Reading an antibody interface with a YdhG-like protein, side chain by side chain

A protein surface that mixes hydrocarbon, amide and charged side chains poses an awkward problem. A binder must cover the oily patches while giving any polar group it buries a partner to replace water. The largely helical site considered here, on a YdhG-like domain-containing protein from Bacteroidota, has just this mixture, and the binder is an antibody Fv. All structures and binding effects are computed rather than measured, so they may be mistaken.

Target sequence: MEALENYYLNKTEPNQSCLLALRSIILNQDKDINETQKWGMPCFCYKKKIFCYLWTNKKTNEPYILMVEGKLLDFPELEEGDRKKMKVLKVNPNQDLPIKTIETILQKALEFYRI

Starting antibody: VH: EVQLVESGGGLVQPGGSLRLSCAASGFMFRMYDMNWVRQAPGKGLEWVGEILIKGFGGTTHYAESVKGRFTISRDDSKNSLYLQMNSLKTEDTAVYYCARLPKALFISRKEREKPQPWGQGTTVTVSS VL: DIVMTQTPLSLSVTPGQPASISCKSSQSLLDSSGKTYLNWVLQKPGQSPQRLIYEASNRSSGVPDRFSGSGSGTDFTLKISRVEAEDVGVYYCMQDRGLITFGQGTKLEIK

In silico complex, binder last:
């Protein structure tokens, strides 16, 4: 069993189902997106460059997408926190996913990697 | 080893009901949308319907020929897919396959290359 | 629904000779993600279907390189460079851009 499968398998519901859906959304944005791991956690590359991570909050275990070039993205849904370059998209695992919003943000981020 | 095993087929009269099951093993079932496909004797493959992963609300879709009569469900804790067939017609006579088919859930290059598993099929005969 | 049309519906081929199967879709199978939602599936006699080609041109693991897929948009082709006896069966194109639909199938037989 691959280490990434263990990452997802070890999450509890509703966080596991949310993470798996978010993973599917990310992978579906472009045929050149691939999943790999860094620090034992999922990260997603456009070709050779990492553009986001799919992690959970340490206290709540709630999913979030960490946008590597977050500073280039101006969306009210993205939070800066303590990071200077990256921004966080929190995802509520107890609600239907805001798929169109997530895809809009991901597609905008990918524009910077396609050039 | 990835396996899908259908069961529950048999002989039933028109207007009757039948429930098919599909047991999955060797992969993380809850990560995948699942499908039913059927094949009438001497005919080609016909998609019956799908059920999405729980994170997308467990949404189902059906071919027009079965809409309103068939219901797909899944139980991720049992790695099982189900097809409830009601108001059966003679044209529903077929081998029914469960399958993991390639709709939007390729997770890595290595996974996209792997065979898409189909079960061996279970036969449903609708006849007086 | 996206209609998939295969030609021919039947082929009889001398072993060692090439074979070609055409599939046309009623709508483009390419979406904004850059994916082409066209697959080729083979059902050998007495067996369950198995995928040969995904995303129009990529061979699934374990599929011999004598099988190749090509095409884009609405027009797709499966080629077998040298048909072998084990290649007999019914070939289906299948799309998954919308609700899944199959072509009618092409039965390949050996002369």
């Amino acid at each position: 069993m691959e280490a990434l499968e263990n990452y997802y398998l070890n999450k509890t519901e509703p966080n596991q189902s949310c993470l798996l859906a978010l993973r599917s959304i990310i992978l579906n944005q472009d045929k050149d997106i691939n999943e790999t791991q860094k620090w034992g956690m999922p990260c997603f590359c456009y070709k050779k460059k990492i553009f986001c991570y799919l992690w959970t909050n340490k206290k709540t275990n709630e999913p979030y997408i960490l946008m590597v070039e977050g500073k280039l993205l101006d969306f009210p849904e993205l939070e800066e926190g303590d990071r200077k370059k990256m921004k966080v998209l929190k995802v509520n695992p107890n609600q239907d996913l805001p798929i169109k919003t997530i895809e809009t943000i991901l597609q905008k981020a990918l524009e910077f990697y396609r050039i | 080893e990835v396996q899908l095993v259908e069961s529950g087929g048999g002989l039933v009269q028109p207007g009757g009901s039948l429930r098919l099951s599909c047991a999955a093993s060797g992969f993380m079932f809850r990560m995948y949308d699942m499908n039913w496909v059927r094949q009438a004797p001497g005919k080609g493959l016909e998609w019956v319907g799908e059920i999405l992963i729980k994170g997308f609300g467990g949404t189902t879709h059906y071919a027009e020929s079965v809409k309103g009569r068939f219901t797909i469900s899944r139980d991720d804790s049992k790695n099982s897919l189900y097809l409830q067939m009601n108001s059966l017609k003679t044209e529903d006579t077929a081998v029914y396959y469960c399958a993991r088919l390639p709709k939007a859930l390729f997770i890595s290059r290595k996974e996209r290359e792997k065979p898409q598993p189909w079960g061996q099929g279970t036969t449903v005969t609708v006849s007086s | 629904d996206i209609v998939m049309t295969q030609t021919p519906l039947s082929l009889s081929v001398t072993p060692g000779q090439p074979a070609s199967i055409s599939c046309k879709s009623s709508q483009s199978l390419l979406d904004s993600s850059g994916k082409t939602y066209l697959n080729w599936v083979l059902q050998k006699p007495g067996q369950s279907p198995q995928r040969l080609i995904y995303e129009a041109s990529n061979r699934s693991s374990g599929v011999p390189d004598r099988f190749s897929g090509s095409g884009s948009g609405t027009d797709f082709t499966l080629k077998i460079s040298r048909v072998e006896a084990e290649d007999v069966g019914v070939y289906y194109c299948m799309q998954d851009r919308g609700l899944i639909t199959f072509g009618q199938g092409t039965k390949l037989e050996i002369k």

The prefixes H: and L: mark the antibody's heavy and light chains, and residues without a prefix belong to the target. Numbering runs sequentially along each chain and follows no antibody scheme.

In the starting design, H:Met28 lies against Leu9, H:Met31 and H:Ile53 meet Leu20, and H:Phe56 covers a patch around Ile25. H:Arg30 pairs with Glu13 and hydrogen-bonds to Gln16, while the light chain reaches Asn28 and Lys31. This design is the first running best, and each variant is built on the running best and compared with it.

Variant 1 changes L:serine 33 to tyrosine in CDR-L1, where the serine's backbone hydrogen-bonds to that of Lys31. The variant scores below the running best and is set aside. It has no reliably predicted pose, so poor accommodation of the large ring is only a guess.

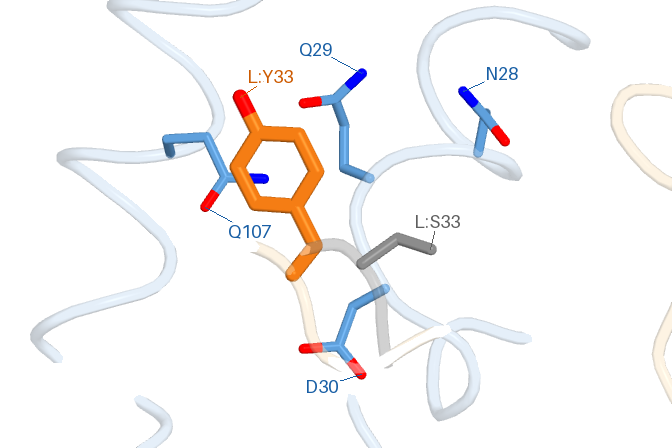
L:serine 33 to tyrosine, with the old side chain in gray, the new one in orange, and target residues Asn28, Gln29, Asp30 and Gln107 in blue. Throughout, dashed lines are the polar contacts of just the one model drawn; the text follows the consensus of the predictions, so the two can differ.

Variant 2 takes L:serine 33 to glutamine, placing a flexible, neutral amide at the same backbone contact with Lys31. By the model, it is less likely to bind, and serine stays. The complex is too uncertain to reveal new contacts, but length and polarity alone seem insufficient here.

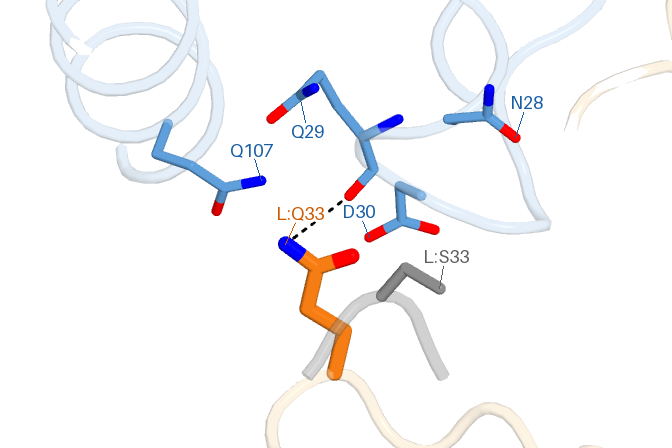
L:serine 33 to glutamine, shown with Asn28, Gln29, Asp30 and Gln107.

Variant 3 combines H:phenylalanine 56 to methionine in CDR-H2 with L:serine 33 to phenylalanine. The original ring rests on Ala21, Ser24, Ile25 and Ile99, and the serine holds the backbone bond to Lys31. The pair is expected to reduce affinity and is dropped. No dependable pose emerges. Methionine may cover this mostly nonpolar patch less well than a flat ring, but either substitution could be responsible.

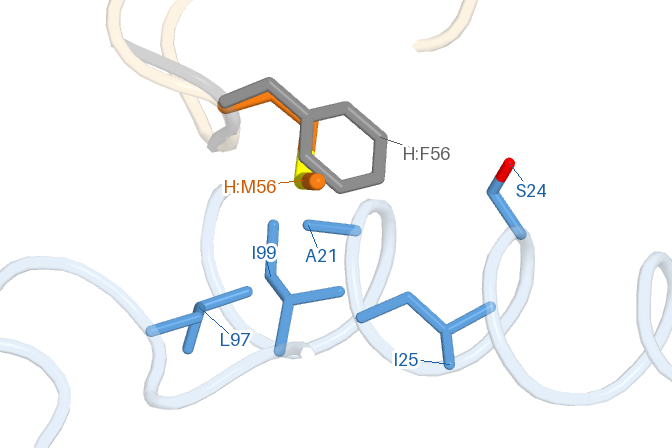
H:phenylalanine 56 to methionine, laid onto the earlier design's pose, with Ala21, Ser24, Ile25, Leu97 and Ile99.

Variant 4 changes H:lysine 110 to tyrosine, at a CDR-H3 position with no consistent target contact. It scores below the running best, so lysine remains. The contacts offer no explanation, and the variant's placement is uncertain. Losing a positive charge might weaken longer-range attraction to acidic target residues.

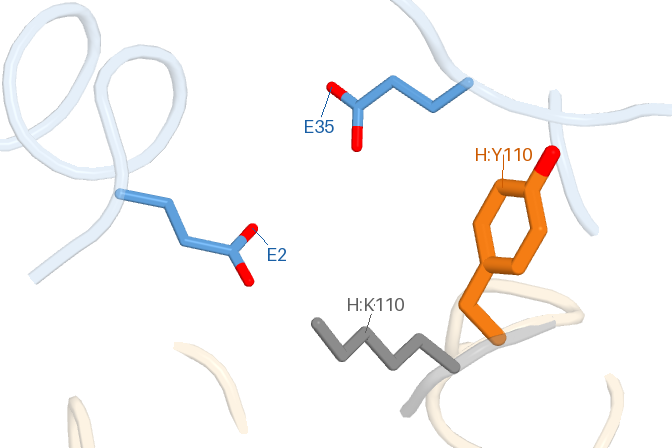
H:lysine 110 to tyrosine, shown with Glu2 and Glu35.

Variant 5 pairs H:glycine 55 to alanine in CDR-H2 with L:tyrosine 37 to phenylalanine in CDR-L1. The glycine grazes Ser17, Ala21 and Leu97, and the tyrosine just reaches Asn28. The model finds this variant less likely to bind, and neither substitution is kept. Without a trustworthy pose, the cause stays open: the added methyl could crowd or strain the loop, or the lost hydroxyl could matter.

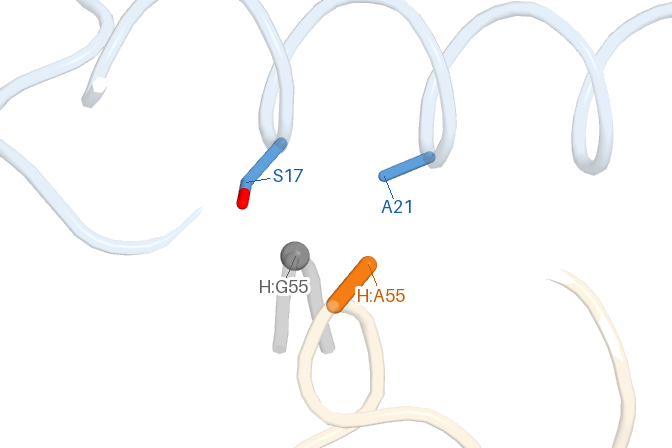
H:glycine 55 to alanine, shown with Ser17 and Ala21.

Variant 6 changes L:serine 33 to arginine, again at the backbone bond to Lys31. This is expected to enhance affinity, and the variant becomes the running best. L:Arg33 preserves that bond, adds a hydrogen bond to the backbone of Asn28, lies along Asn28 and Gln29, and forms a salt bridge with Glu103. Long reach ending in a positive charge probably explains the gain, since neither tyrosine nor glutamine offers that combination.

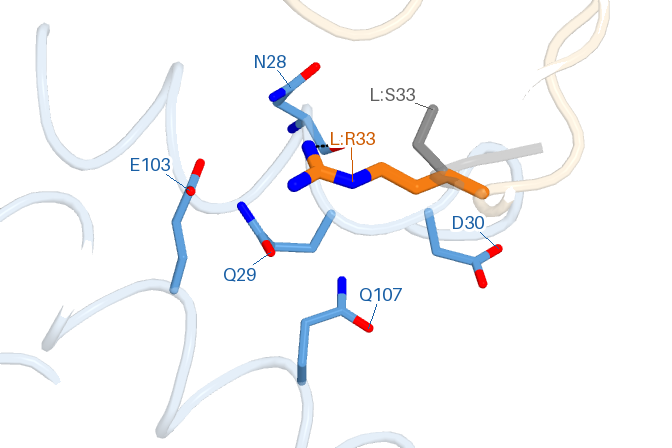
L:serine 33 to arginine, shown with Asn28, Gln29, Asp30, Glu103 and Gln107.

Variant 7 takes H:arginine 109 to histidine in CDR-H3. This arginine forms a salt bridge with Asp32, hydrogen-bonds to the Lys31 backbone and leans on Asn34. Predicted affinity falls, so arginine is retained. The model cannot place the variant with confidence, but histidine, shorter and mostly uncharged, seems unlikely to reproduce those interactions.

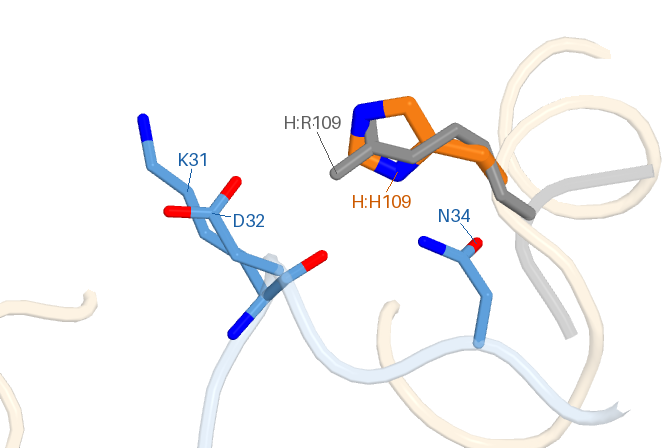
H:arginine 109 to histidine, shown with Lys31, Asp32 and Asn34.

Variant 8 changes L:glycine 34 to alanine, at a CDR-L1 position that only brushes Lys31. It scores about level with the running best, which keeps its glycine. Alanine makes the same glancing contact, suggesting room for a methyl group but little for it to do.

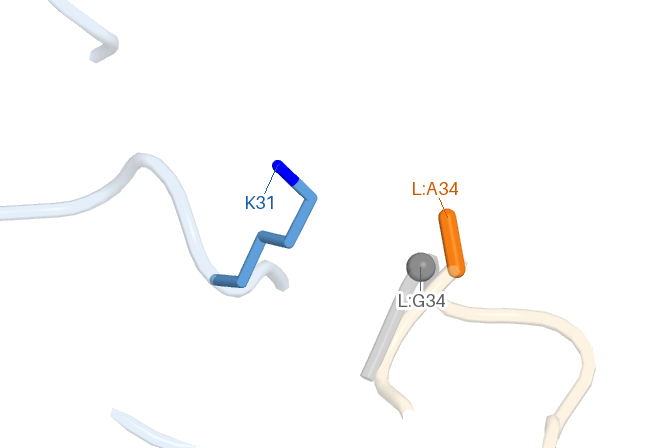
L:glycine 34 to alanine, shown with Lys31.

Variant 9 joins L:arginine 33 to aspartate with L:glycine 34 to leucine. The arginine engages Asn28, Gln29, Lys31 and Glu103, whereas the glycine hardly meets Lys31. By the model, the result is far less likely to bind, and it is discarded. Its pose is unresolved. A short acid could not maintain the salt bridge and might be repelled by Glu103, although leucine's bulk may also contribute.

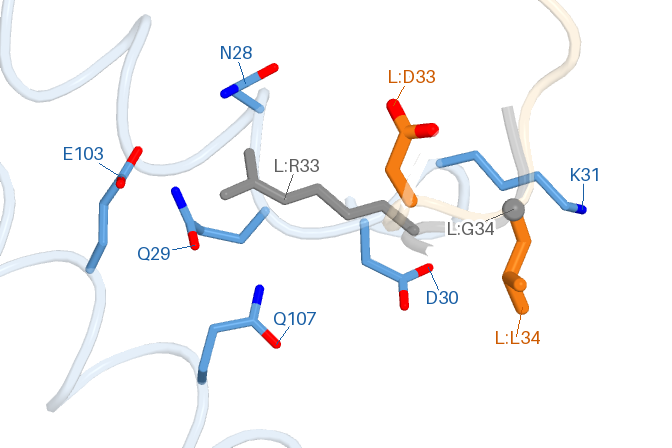
L:arginine 33 to aspartate and L:glycine 34 to leucine, laid onto the earlier design's pose, with Asn28 through Lys31, Glu103 and Gln107.

Variant 10 changes H:isoleucine 53 to valine, removing one carbon from a CDR-H2 side chain that sits against Leu20. It scores far below the running best and is not kept. No convincing pose is found, but valine may be too short to reach Leu20. Nonpolar packing depends steeply on distance, so even a conservative substitution can be costly.

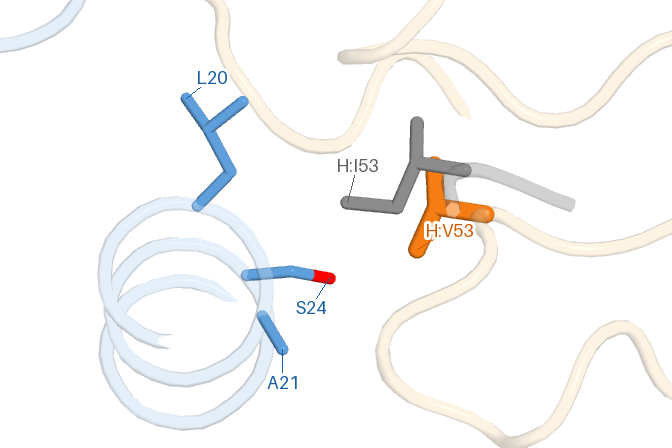
H:isoleucine 53 to valine, shown with Leu20, Ala21 and Ser24.

Variant 11 combines H:phenylalanine 106 to threonine in CDR-H3 with L:lysine 35 to phenylalanine in CDR-L1. In the running best, H:Phe106 presses on Ser24 and Asn28, while L:Lys35 only skims Lys31. The pair is more likely to bind, by the model, and both substitutions carry forward. H:Thr106 lightly touches Arg23, Ser24 and Leu27, and L:Phe35 settles against Lys31. A ring can cover lysine's hydrocarbon stem without charge repulsion, and threonine may ease crowding, but their contributions cannot be separated.

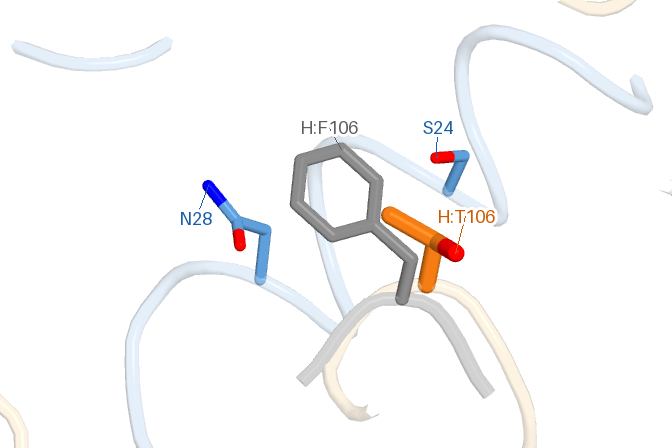
H:phenylalanine 106 to threonine, shown with Ser24 and Asn28.

Variant 12 takes H:leucine 105 to glycine in CDR-H3. The leucine lies against Asn28 and Lys31 and shares a backbone hydrogen bond with Asn28. The variant scores far above the running best and replaces it. The backbone bond survives and L:Phe35 now also meets Asn28, although H:Met31 loses contact with Arg23 and H:Arg109 loses a hydrogen bond to Asn34. Removing the side chain may let the light-chain ring move in, or allow a more comfortable loop conformation.

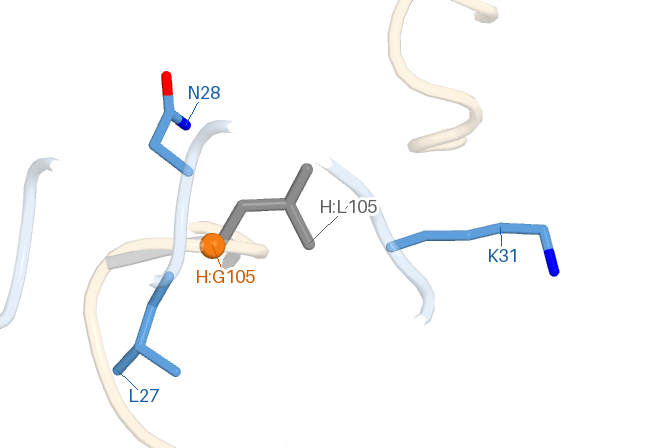
H:leucine 105 to glycine, shown with Leu27, Asn28 and Lys31.

Variant 13 applies H:isoleucine 53 to valine to this updated design, where the isoleucine still rests on Leu20. The substitution is expected to reduce affinity sharply, so isoleucine stays. Valine has no lasting target contact, and a new backbone hydrogen bond from H:Thr106 to Ser24 does not compensate. A large penalty in two backgrounds supports the idea that reaching Leu20 matters.

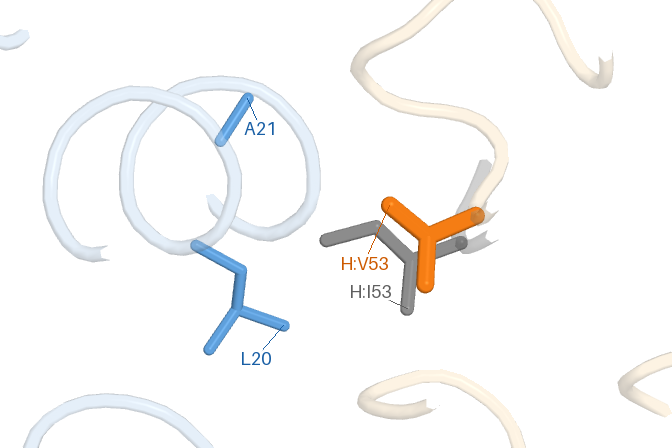
H:isoleucine 53 to valine, shown with Leu20 and Ala21.

Variant 14 changes L:tyrosine 37 to histidine, replacing a ring in marginal contact with Asn28. Predicted binding is essentially unchanged, and the running best stands. Histidine makes no persistent contact, while hydrogen bonds appear from H:Arg109 to Asn34 and from L:Arg33 to Gln29. The position seems peripheral, and extra modelled hydrogen bonds need not bring a gain.

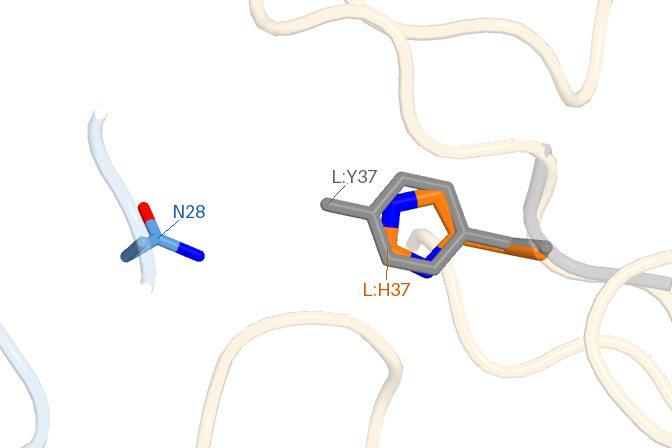
L:tyrosine 37 to histidine, shown with Asn28.

Variant 15 couples H:glycine 105 to serine with L:arginine 33 to glutamate. The glycine bonds to the Asn28 backbone, and the arginine hydrogen-bonds to Asn28 and Lys31, touches Gln29 and pairs with Glu103. The model makes this variant much less likely to bind, and both substitutions are dropped. H:Ser105 keeps its backbone bond and nestles against Asn28, and H:Met31 regains Arg23. L:Glu33 retains the Gln29 and Lys31 contacts but loses the Asn28 bonds and the salt bridge. Charge reversal is a likely cause, though serine may share the blame.

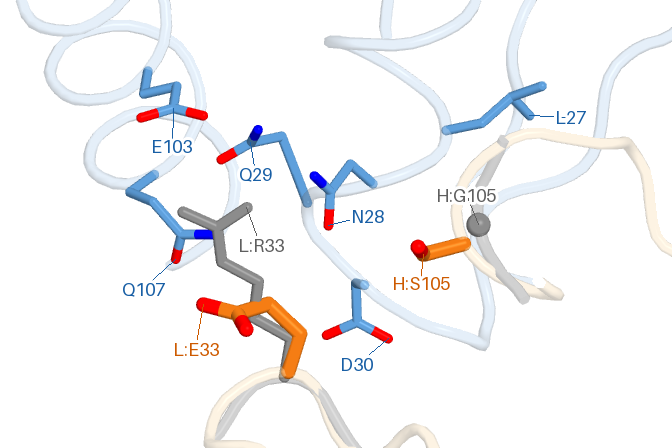
L:arginine 33 to glutamate and H:glycine 105 to serine, shown with Leu27 through Asp30, Glu103 and Gln107.

Variant 16 changes H:methionine 28 to serine in CDR-H1, where the methionine lies on Leu9. It scores above the running best and is carried forward. Serine still touches Leu9 and adds a hydrogen bond to Glu5. H:Met31 now reaches Leu9 too, and H:Arg109 recovers its bond to Asn34. A small hydroxyl side chain plausibly suits this boundary between acidic and oily surface, leaving its neighbor room to pack.

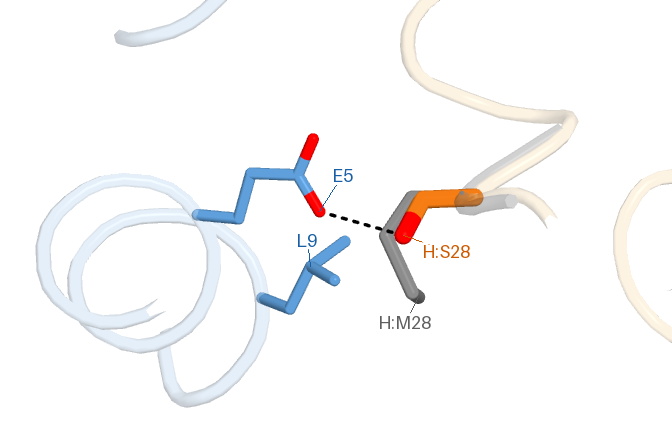
H:methionine 28 to serine, shown with Glu5 and Leu9.

Variant 16 is the best design overall, scoring far above the start with a confidently predicted interface. Its substitutions leave H:Ser28, H:Gly105, H:Thr106, L:Arg33 and L:Phe35 in place of the starting residues.

Final antibody: VH: EVQLVESGGGLVQPGGSLRLSCAASGFSFRMYDMNWVRQAPGKGLEWVGEILIKGFGGTTHYAESVKGRFTISRDDSKNSLYLQMNSLKTEDTAVYYCARLPKAGTISRKEREKPQPWGQGTTVTVSS VL: DIVMTQTPLSLSVTPGQPASISCKSSQSLLDSRGFTYLNWVLQKPGQSPQRLIYEASNRSSGVPDRFSGSGSGTDFTLKISRVEAEDVGVYYCMQDRGLITFGQGTKLEIK

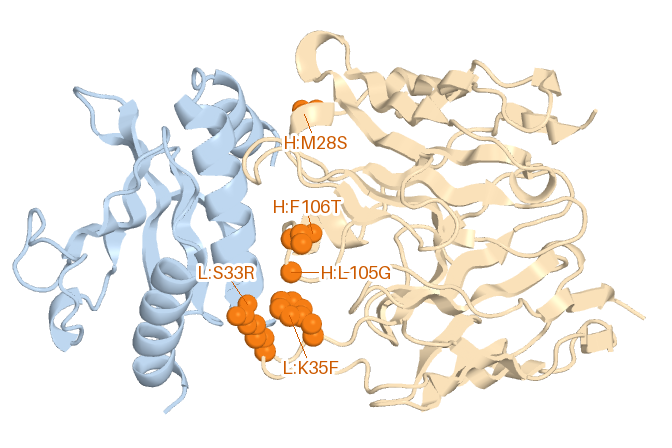
The whole final complex, with the target in pale blue, the antibody in pale orange, and side chains that differ from the start as orange spheres.

For this target, the predictions favor a closely fitted nonpolar center. H:Ile53 and H:Met31 cover Leu20, and isoleucine's full length appears important. H:Phe56 spans Ala21, Ser24, Ile25 and Ile99, although the case for its ring rests on a paired substitution.

Around that center, they favor specific polar partners: arginine at L:33 for Glu103 and Asn28, arginine at H:109 near Asn34, and a small hydrogen-bond donor at H:28 for Glu5. H:Arg30 bonds to Gln16, and H:Glu111 pairs with Arg23 despite lying close to the like-charged Glu5. Beside Asn28, the preferred arrangement is glycine at H:105, bonding through its backbone, with threonine at H:106 and phenylalanine at L:35 supported as a pair.

The model argues against shortening H:Ile53, restoring leucine's bulk at H:105, or trading H:Arg109 for histidine or H:Lys110 for tyrosine. At L:33, large neutral side chains are poor stand-ins for arginine, and acids are best avoided, since both variants carrying one are predicted to bind far more weakly.